Fitting a nanobody to an SCP domain

How does a protein grip a surface that mixes exposed backbone, greasy side chains and polar groups? Every hydrogen bond it makes has to replace one with water, and every side chain it buries has to fit. That is the problem posed by this site on an SCP domain-containing protein from Cellulomonas triticagri, where loops, strands and helices meet. Our binder is a 125-residue nanobody.

Target sequence: MQAYGVGGLGAAVNAARANAGLPALSVSGSSNLQDHAAAMAAAGSIWHGGSDHIVGWVQPVSDSQMIQAYLNSPGHRAWILKEGKSSVSIGAVTINGRLYTAMRFS

Starting nanobody: QVQLVESGGGSVQAGGSLRLSCAASGSTFSILTMGWFRQAPGKEREGVAALNVRGGGTYYANSVKGRFTVSLDNAKNTVYLQMNSLKPEDTALYYCAAHRNRNGTEPEPDDYDYWGQGTQVTVSA

Here is the predicted structure of the unmutated complex.
Amino acid sequence: MQAYGVGGLGAAVNAARANAGLPALSVSGSSNLQDHAAAMAAAGSIWHGGSDHIVGWVQPVSDSQMIQAYLNSPGHRAWILKEGKSSVSIGAVTINGRLYTAMRFS
Amino acid sequence: QVQLVESGGGSVQAGGSLRLSCAASGSTFSILTMGWFRQAPGKEREGVAALNVRGGGTYYANSVKGRFTVSLDNAKNTVYLQMNSLKPEDTALYYCAAHRNRNGTEPEPDDYDYWGQGTQVTVSA
């Protein structure tokens, strides 16, 4: 499995926010979220690492498809489009053509 | 139109096991995700486990991870929930649910198009 860059994922989050008239978030990696994304990828399963983040996967690997999968779920869309947030931390890993992500909004 | 029928619920002592089944019938060719939800009295319905029916990833709630296993018998259009090391807090009405979209995220009730009637699981201390 490979660590996956978070900049494109962050840009896709900010594109969705811009379309909703919301300010862009600062985008960063997080070693805790990176470790969690790696654990999910190794297990072939997703689960929450904490109550304040969202988790997901897509295949094939695509920044925009990952964000669209979150936006297609009303609860996850609410996190991406939440007002009063200034940053998003992302962990991301690929394995066998699948992208796993964990994101925390703060 | 899709119908989901759960079975396998019942009463068990803590530490015991049950296996729930959910048979899907009707226009099942469009179903891409099947999952299990549960609702305890006075609580909101919560996602327990889910899988992508075309060999994709799975989901487990933290409270059941390592104890419950979701699996699929494609030939029978049937999803199973193997529940091991059961605890009294697992007591709930368990629902099978399905939707057409690939489930790349944790299950939320509003994502699911089709629901079964539920099967009761009761775990005694």

All structures and binding outcomes here are computed, and none has been measured. Residues are numbered sequentially along each chain, without an antibody numbering scheme.

At the start, the nanobody's CDR2 loop and nearby framework lie along the target's G44 to H48 loop. Its CDR3 reaches the strand around target W57 and the helical region from A69 to H76. Each round mutates the baseline, meaning the best design so far, and is compared with it.

Round 1. Problem: After G55A in CDR2, how well does the nanobody bind? Solution: Probably better than before. The glycine only grazes target R98, whereas the alanine packs against target W57 and hydrogen-bonds to R98 through its backbone. Binder Y59 also picks up contact with target W47. A methyl group may supply a little nonpolar surface while steadying the loop. G55A joins the baseline.

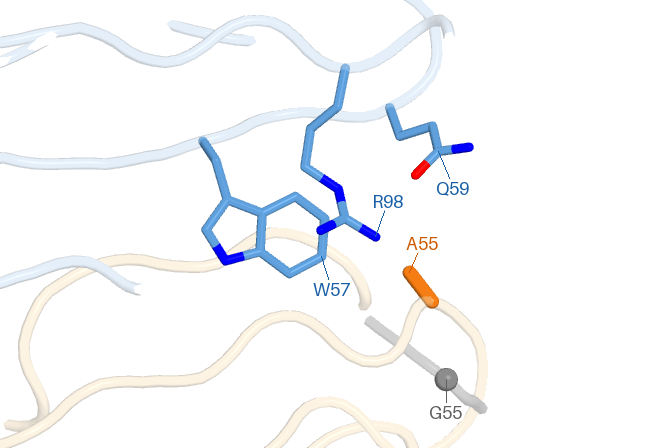
G55A near target W57, Q59 and R98, with the old side chain in gray, the new one in orange and target residues in blue. Each close-up shows one of several predicted models, with close polar atoms joined by dashes; the discussion ignores those that don't recur across predictions.

Round 2. Problem: Are R102P, N103Y and T105L, made together in CDR3, worth it? Solution: Probably, yes, as a large gain in binding is predicted. Position 102 brushes target W57 before and after. Position 103 keeps target A69 but loses V58, position 105 still sits against target Y70 and H76, and binder E108 gains a hydrogen bond to target S73. Proline may stiffen the loop while tyrosine and leucine bury more surface, but this round cannot divide the credit. All three are carried forward.

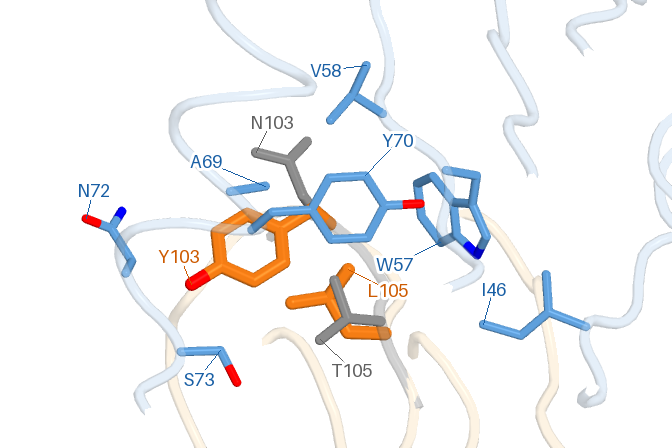
T105L and N103Y, with target residues including V58, A69 and Y70.

Round 3. Problem: Does binding rise after L105I in CDR3? Solution: No, it is predicted to stay about flat. Isoleucine rests on target Y70 and H76 just as leucine does, and binder Y103 gains a hydrogen bond to target N72. The two side chains are equally large and similarly greasy, so this spot seems indifferent to where the branch falls. The baseline keeps leucine.

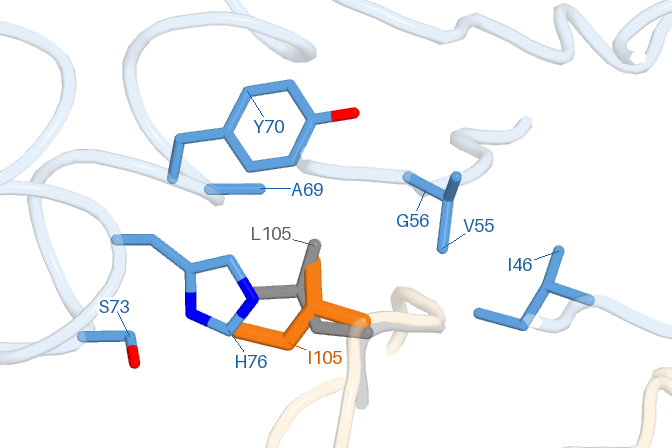
L105I beside target A69, Y70 and H76.

Round 4. Problem: What does Y59D in CDR2 do to binding? Solution: It is predicted to impair it severely. The tyrosine lies against target I46 and W47, and with aspartate the nanobody can no longer be placed reliably on the target. A short, charged side chain is probably a poor substitute for a ring that covers two hydrophobic residues. Y59 stays.

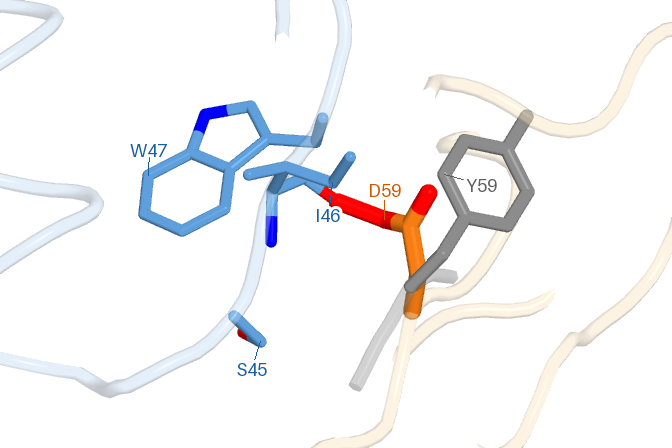
Y59D next to target S45, I46 and W47.

Round 5. Problem: How well does the nanobody bind after L105S in CDR3? Solution: Probably far less well than before. Leucine packs against target Y70 and H76, while the serine variant yields no trustworthy bound arrangement. Since isoleucine serves equally well, the likely loss is nonpolar bulk against those rings. The mutation is dropped.

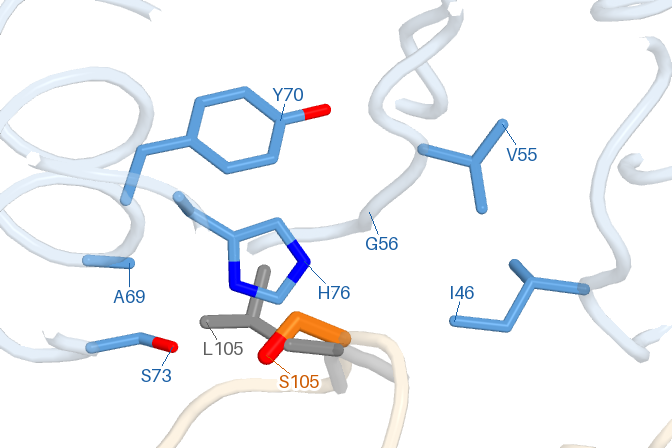
L105S near target Y70, S73 and H76.

Round 6. Problem: Is G104E in CDR3 worth making? Solution: Probably not, since binding is predicted to fall sharply. Glutamate keeps glycine's backbone-to-backbone hydrogen bond with target W57 and even adds packing there, so the contacts do not explain the drop. The loop may need a shape that glycine adopts easily, or a charge may be costly beside the tryptophan. G104 remains.

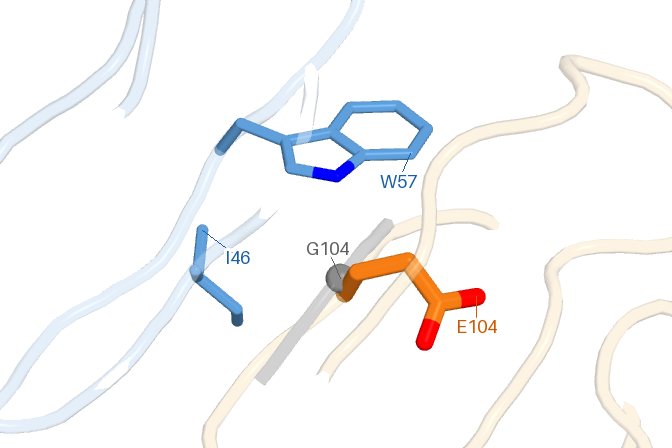
G104E with target I46 and W57.

Round 7. Problem: Does binding rise with T58V and Y59T in CDR2 plus L105Q in CDR3? Solution: No, the prediction is a steep fall. Valine lacks the hydroxyl that bonds to target S45, and the backbone bond to target G44 goes too. T59 touches target I46 but no longer W47. Q105 retains target Y70 and H76 and adds a hydrogen bond to the A69 backbone. Elsewhere, binder Y103 gains target V58, but binder E108 loses its bonds to target S73 and G75. No single mutation can be blamed, and none is kept.

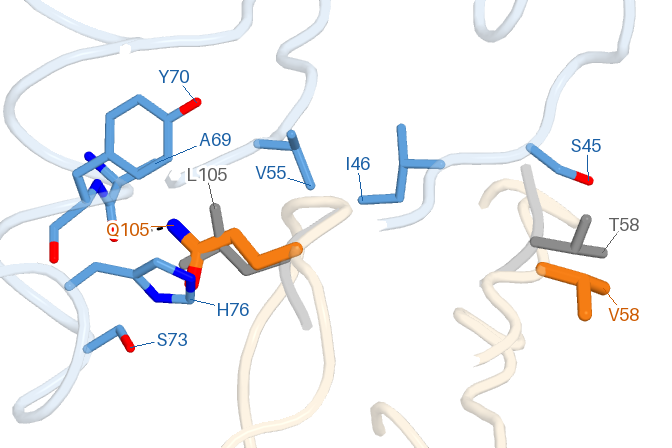
L105Q and T58V, with target residues including S45, I46, Y70 and H76.

Round 8. Problem: What effect does D111Y in CDR3 have? Solution: It is expected to weaken binding. Aspartate touches and hydrogen-bonds to target S73, while tyrosine leans on target N72 instead. Binder E108 also stops packing against target G75 and H76, although binder Y103 gains target V58. A ring seems not to repay the loss of a short, well-placed hydrogen-bond acceptor. D111 is retained.

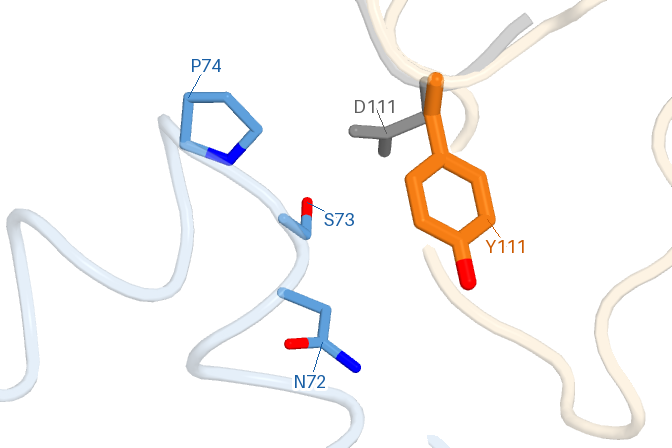
D111Y alongside target N72, S73 and P74.

Round 9. Problem: After Y59R in CDR2, how strong is binding? Solution: Probably much weaker. Tyrosine's fit against target I46 and W47 gives way to a complex that cannot be modelled with confidence. Arginine is long and can stack on tryptophan, yet it fares badly, as aspartate does. With both charges disfavored, this patch appears to prefer a neutral side chain. The baseline is unchanged.

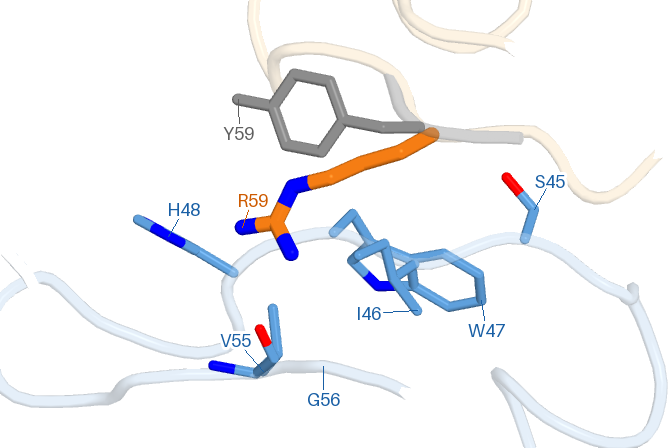
Y59R, overlaid on the baseline's pose, near target I46, W47 and H48.

Round 10. Problem: Is L32N in CDR1 worthwhile? Solution: Probably, yes, with a gain in binding predicted. Neither leucine nor asparagine makes a lasting contact with the target, but the backbone of binder G56 gains a hydrogen bond to target R98. The effect is presumably indirect, perhaps through how neighboring loops settle. L32N enters the baseline.

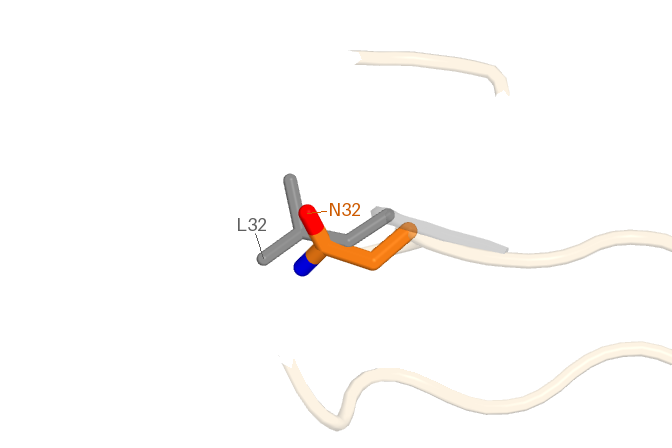
L32N, with no target residue close enough to be drawn.

Round 11. Problem: Does binding improve with G56Y and Y59W in CDR2 plus Y103F in CDR3? Solution: No, it is predicted to fall a long way. Y56 keeps the backbone bond to target R98 and adds packing on target G44. F103 touches target V58 as well as A69. W59, despite its larger ring, holds target I46 but loses W47. That loss, crowding at position 56 or the missing hydroxyl at 103 could each contribute, and this round cannot separate them. All three are discarded.

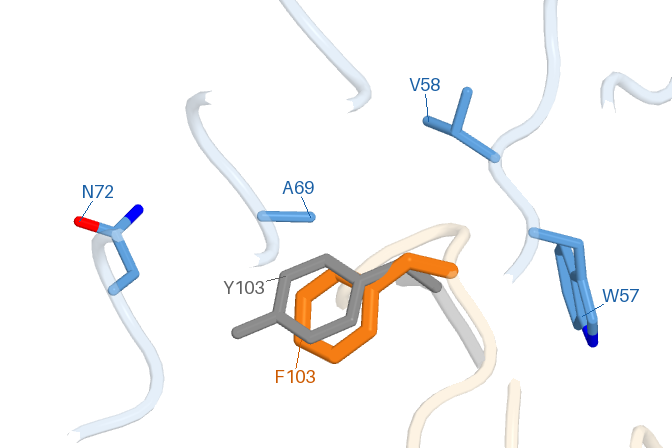
Y103F with target W57, V58, A69 and N72.

Round 12. Problem: What does V53I in CDR2 do to binding? Solution: It leaves predicted binding essentially unchanged. Neither residue engages the target consistently, so one extra carbon on a similar branched side chain has little obvious to offer. The baseline keeps valine.

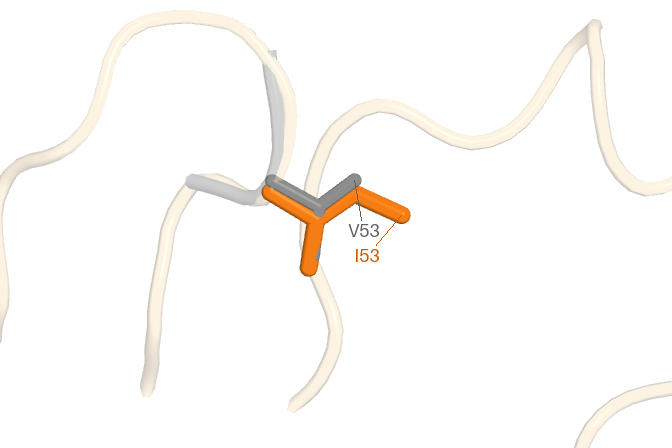
V53I, with no target residue near enough to show.

Round 13. Problem: After Y103L in CDR3, how well does the nanobody bind? Solution: Probably far worse than before. Leucine still packs against target A69, and the only contact lost is the bond from binder G56 to target R98. That hardly explains so large a drop. Greasiness alone seems insufficient here, and tyrosine's flat ring or its hydroxyl may matter. Y103 stays.

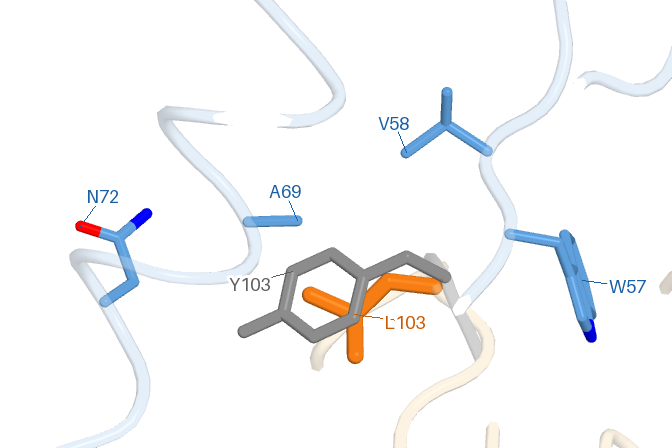
Y103L near target V58, A69 and N72.

Round 14. Problem: Is Y103R in CDR3 worth trying? Solution: Probably not, as a large loss of binding is predicted. Arginine also reaches target A69, but the nanobody shifts its position on the target. Three different side chains now touch A69 with tyrosine well ahead, which suggests that its particular shape and chemistry help seat the loop. Arginine is not kept.

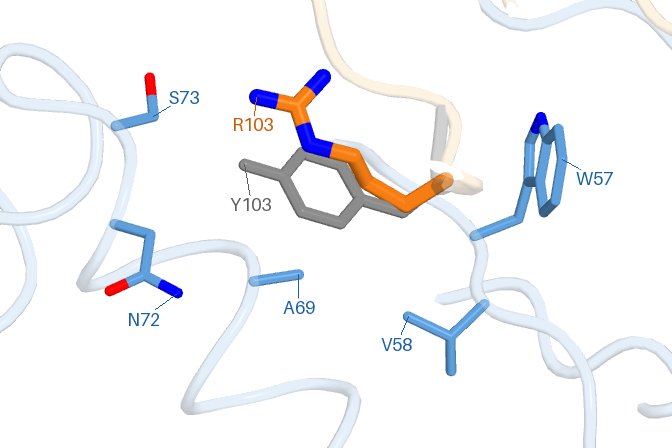
Y103R near target A69, N72 and S73.

Round 15. Problem: Does binding rise after E106L in CDR3? Solution: No, it is predicted to drop steeply. Glutamate packs against target H48 alone, while leucine touches target I46, W47, H48 and V55. Meanwhile binder Y59 loses target W47, and binder G56 loses its bond to target R98. Leucine may intrude on the CDR2 interface, and it gives up a carboxylate suited to a neighboring histidine. E106 remains.

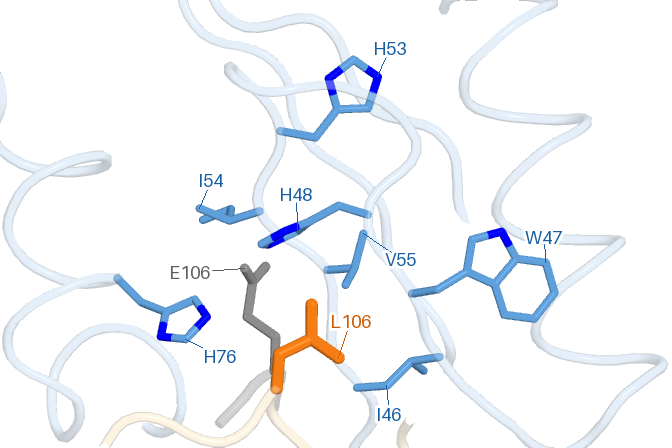
E106L among target I46, W47, H48 and V55.

Round 16. Problem: What does H99N, at the base of CDR3, do to binding? Solution: It is predicted to enhance it. Neither residue has a persistent contact with the target, though binder Y103 now packs against target V58. The smaller side chain may let the loop settle more comfortably. The new contact is an incomplete explanation, since it also appears in weaker variants. H99N is carried forward.

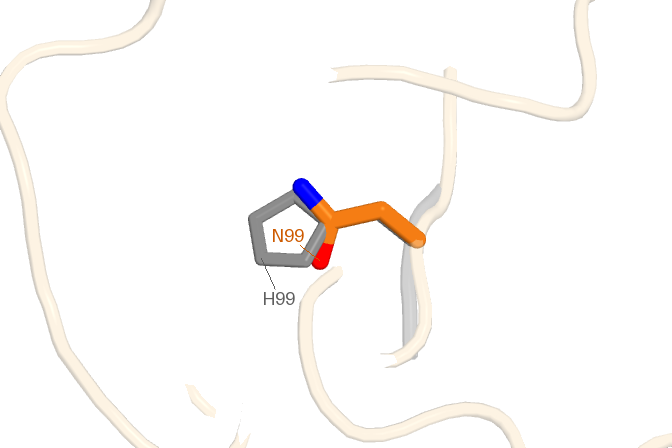
H99N, with no target residue within drawing range.

Round 17. Problem: How well does the nanobody bind with E106Y in CDR3? Solution: Probably much less well. Tyrosine adds target W47 and V55 to glutamate's contact with H48, and binder L105 gains target A69. However, binder Y59 again loses target W47, and binder E108 loses its bond to target S73. Like leucine, tyrosine removes the charge and appears to compete with Y59 for the same tryptophan. The baseline keeps glutamate.

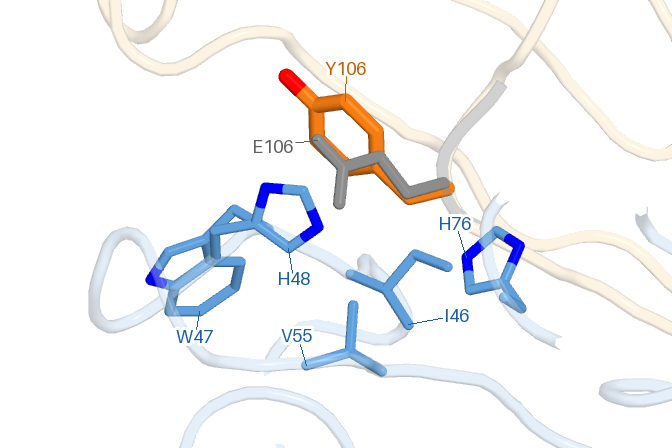
E106Y beside target W47, H48 and V55.

Round 18. Problem: Is D111R in CDR3 worth it? Solution: Probably not, because binding is predicted to fall heavily. Aspartate hydrogen-bonds to target S73, whereas the arginine variant finds no dependable docking position. Together with the tyrosine result, this suggests a preference for a compact acidic residue, with a long positive one especially unwelcome. D111 stays.

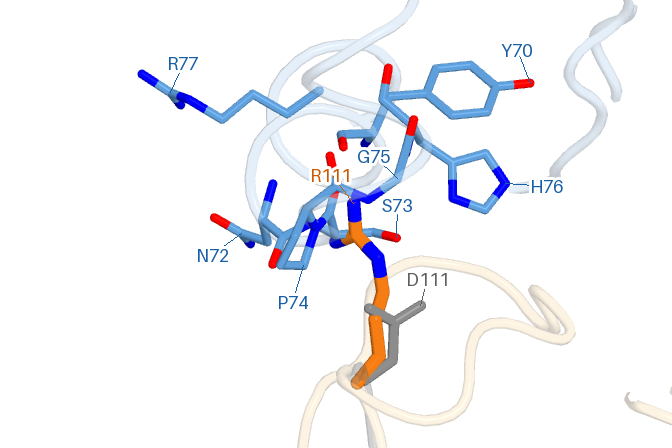
D111R, overlaid on the baseline's pose, near target S73, P74 and R77.

The best design overall is the baseline from round 16, carrying L32N, G55A, H99N, R102P, N103Y and T105L. It is predicted to bind far better than the starting nanobody, and its interface is modelled with confidence.

Final nanobody: QVQLVESGGGSVQAGGSLRLSCAASGSTFSINTMGWFRQAPGKEREGVAALNVRAGGTYYANSVKGRFTVSLDNAKNTVYLQMNSLKPEDTALYYCAANRNPYGLEPEPDDYDYWGQGTQVTVSA

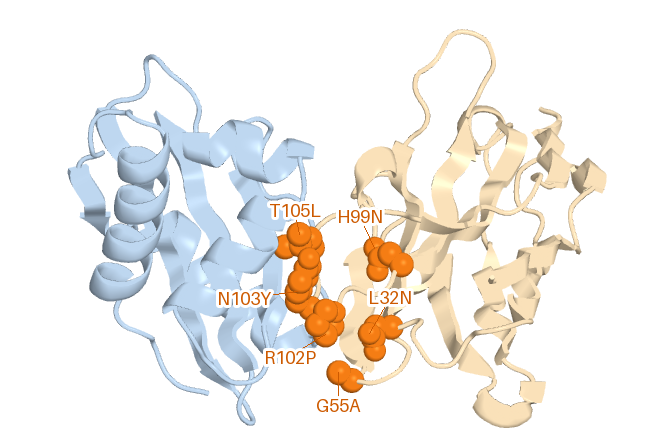
The final complex, with the target in pale blue, the nanobody in pale orange and side chains that differ from the start as orange spheres.

So what does this target want? Along its G44 to H48 loop, the predictions favor backbone pairing through binder T58 and Y60, with tyrosine at 59 covering target I46 and W47. Nearby, a small alanine at binder 55 is favored, and the backbones of 55 and 56 bond to target R98.

In CDR3, they favor tyrosine at 103 against target V58, A69 and N72, glycine at 104 paired with target W57, and leucine or isoleucine at 105 against target Y70 and H76. Acidic side chains complete the interface: binder E106 by target H48, and binder E108 and D111 bonding to target S73. Asparagines at binder 32 and 99 appear to help without touching the target.

The predictions argue against a charge at binder 59, leucine or arginine at 103, glutamate at 104, serine at 105, hydrophobic replacements at 106 and bulky ones at 111. They also warn against judging a mutation by its new contacts alone, since a side chain that touches more of this target can cost its neighbors their grip.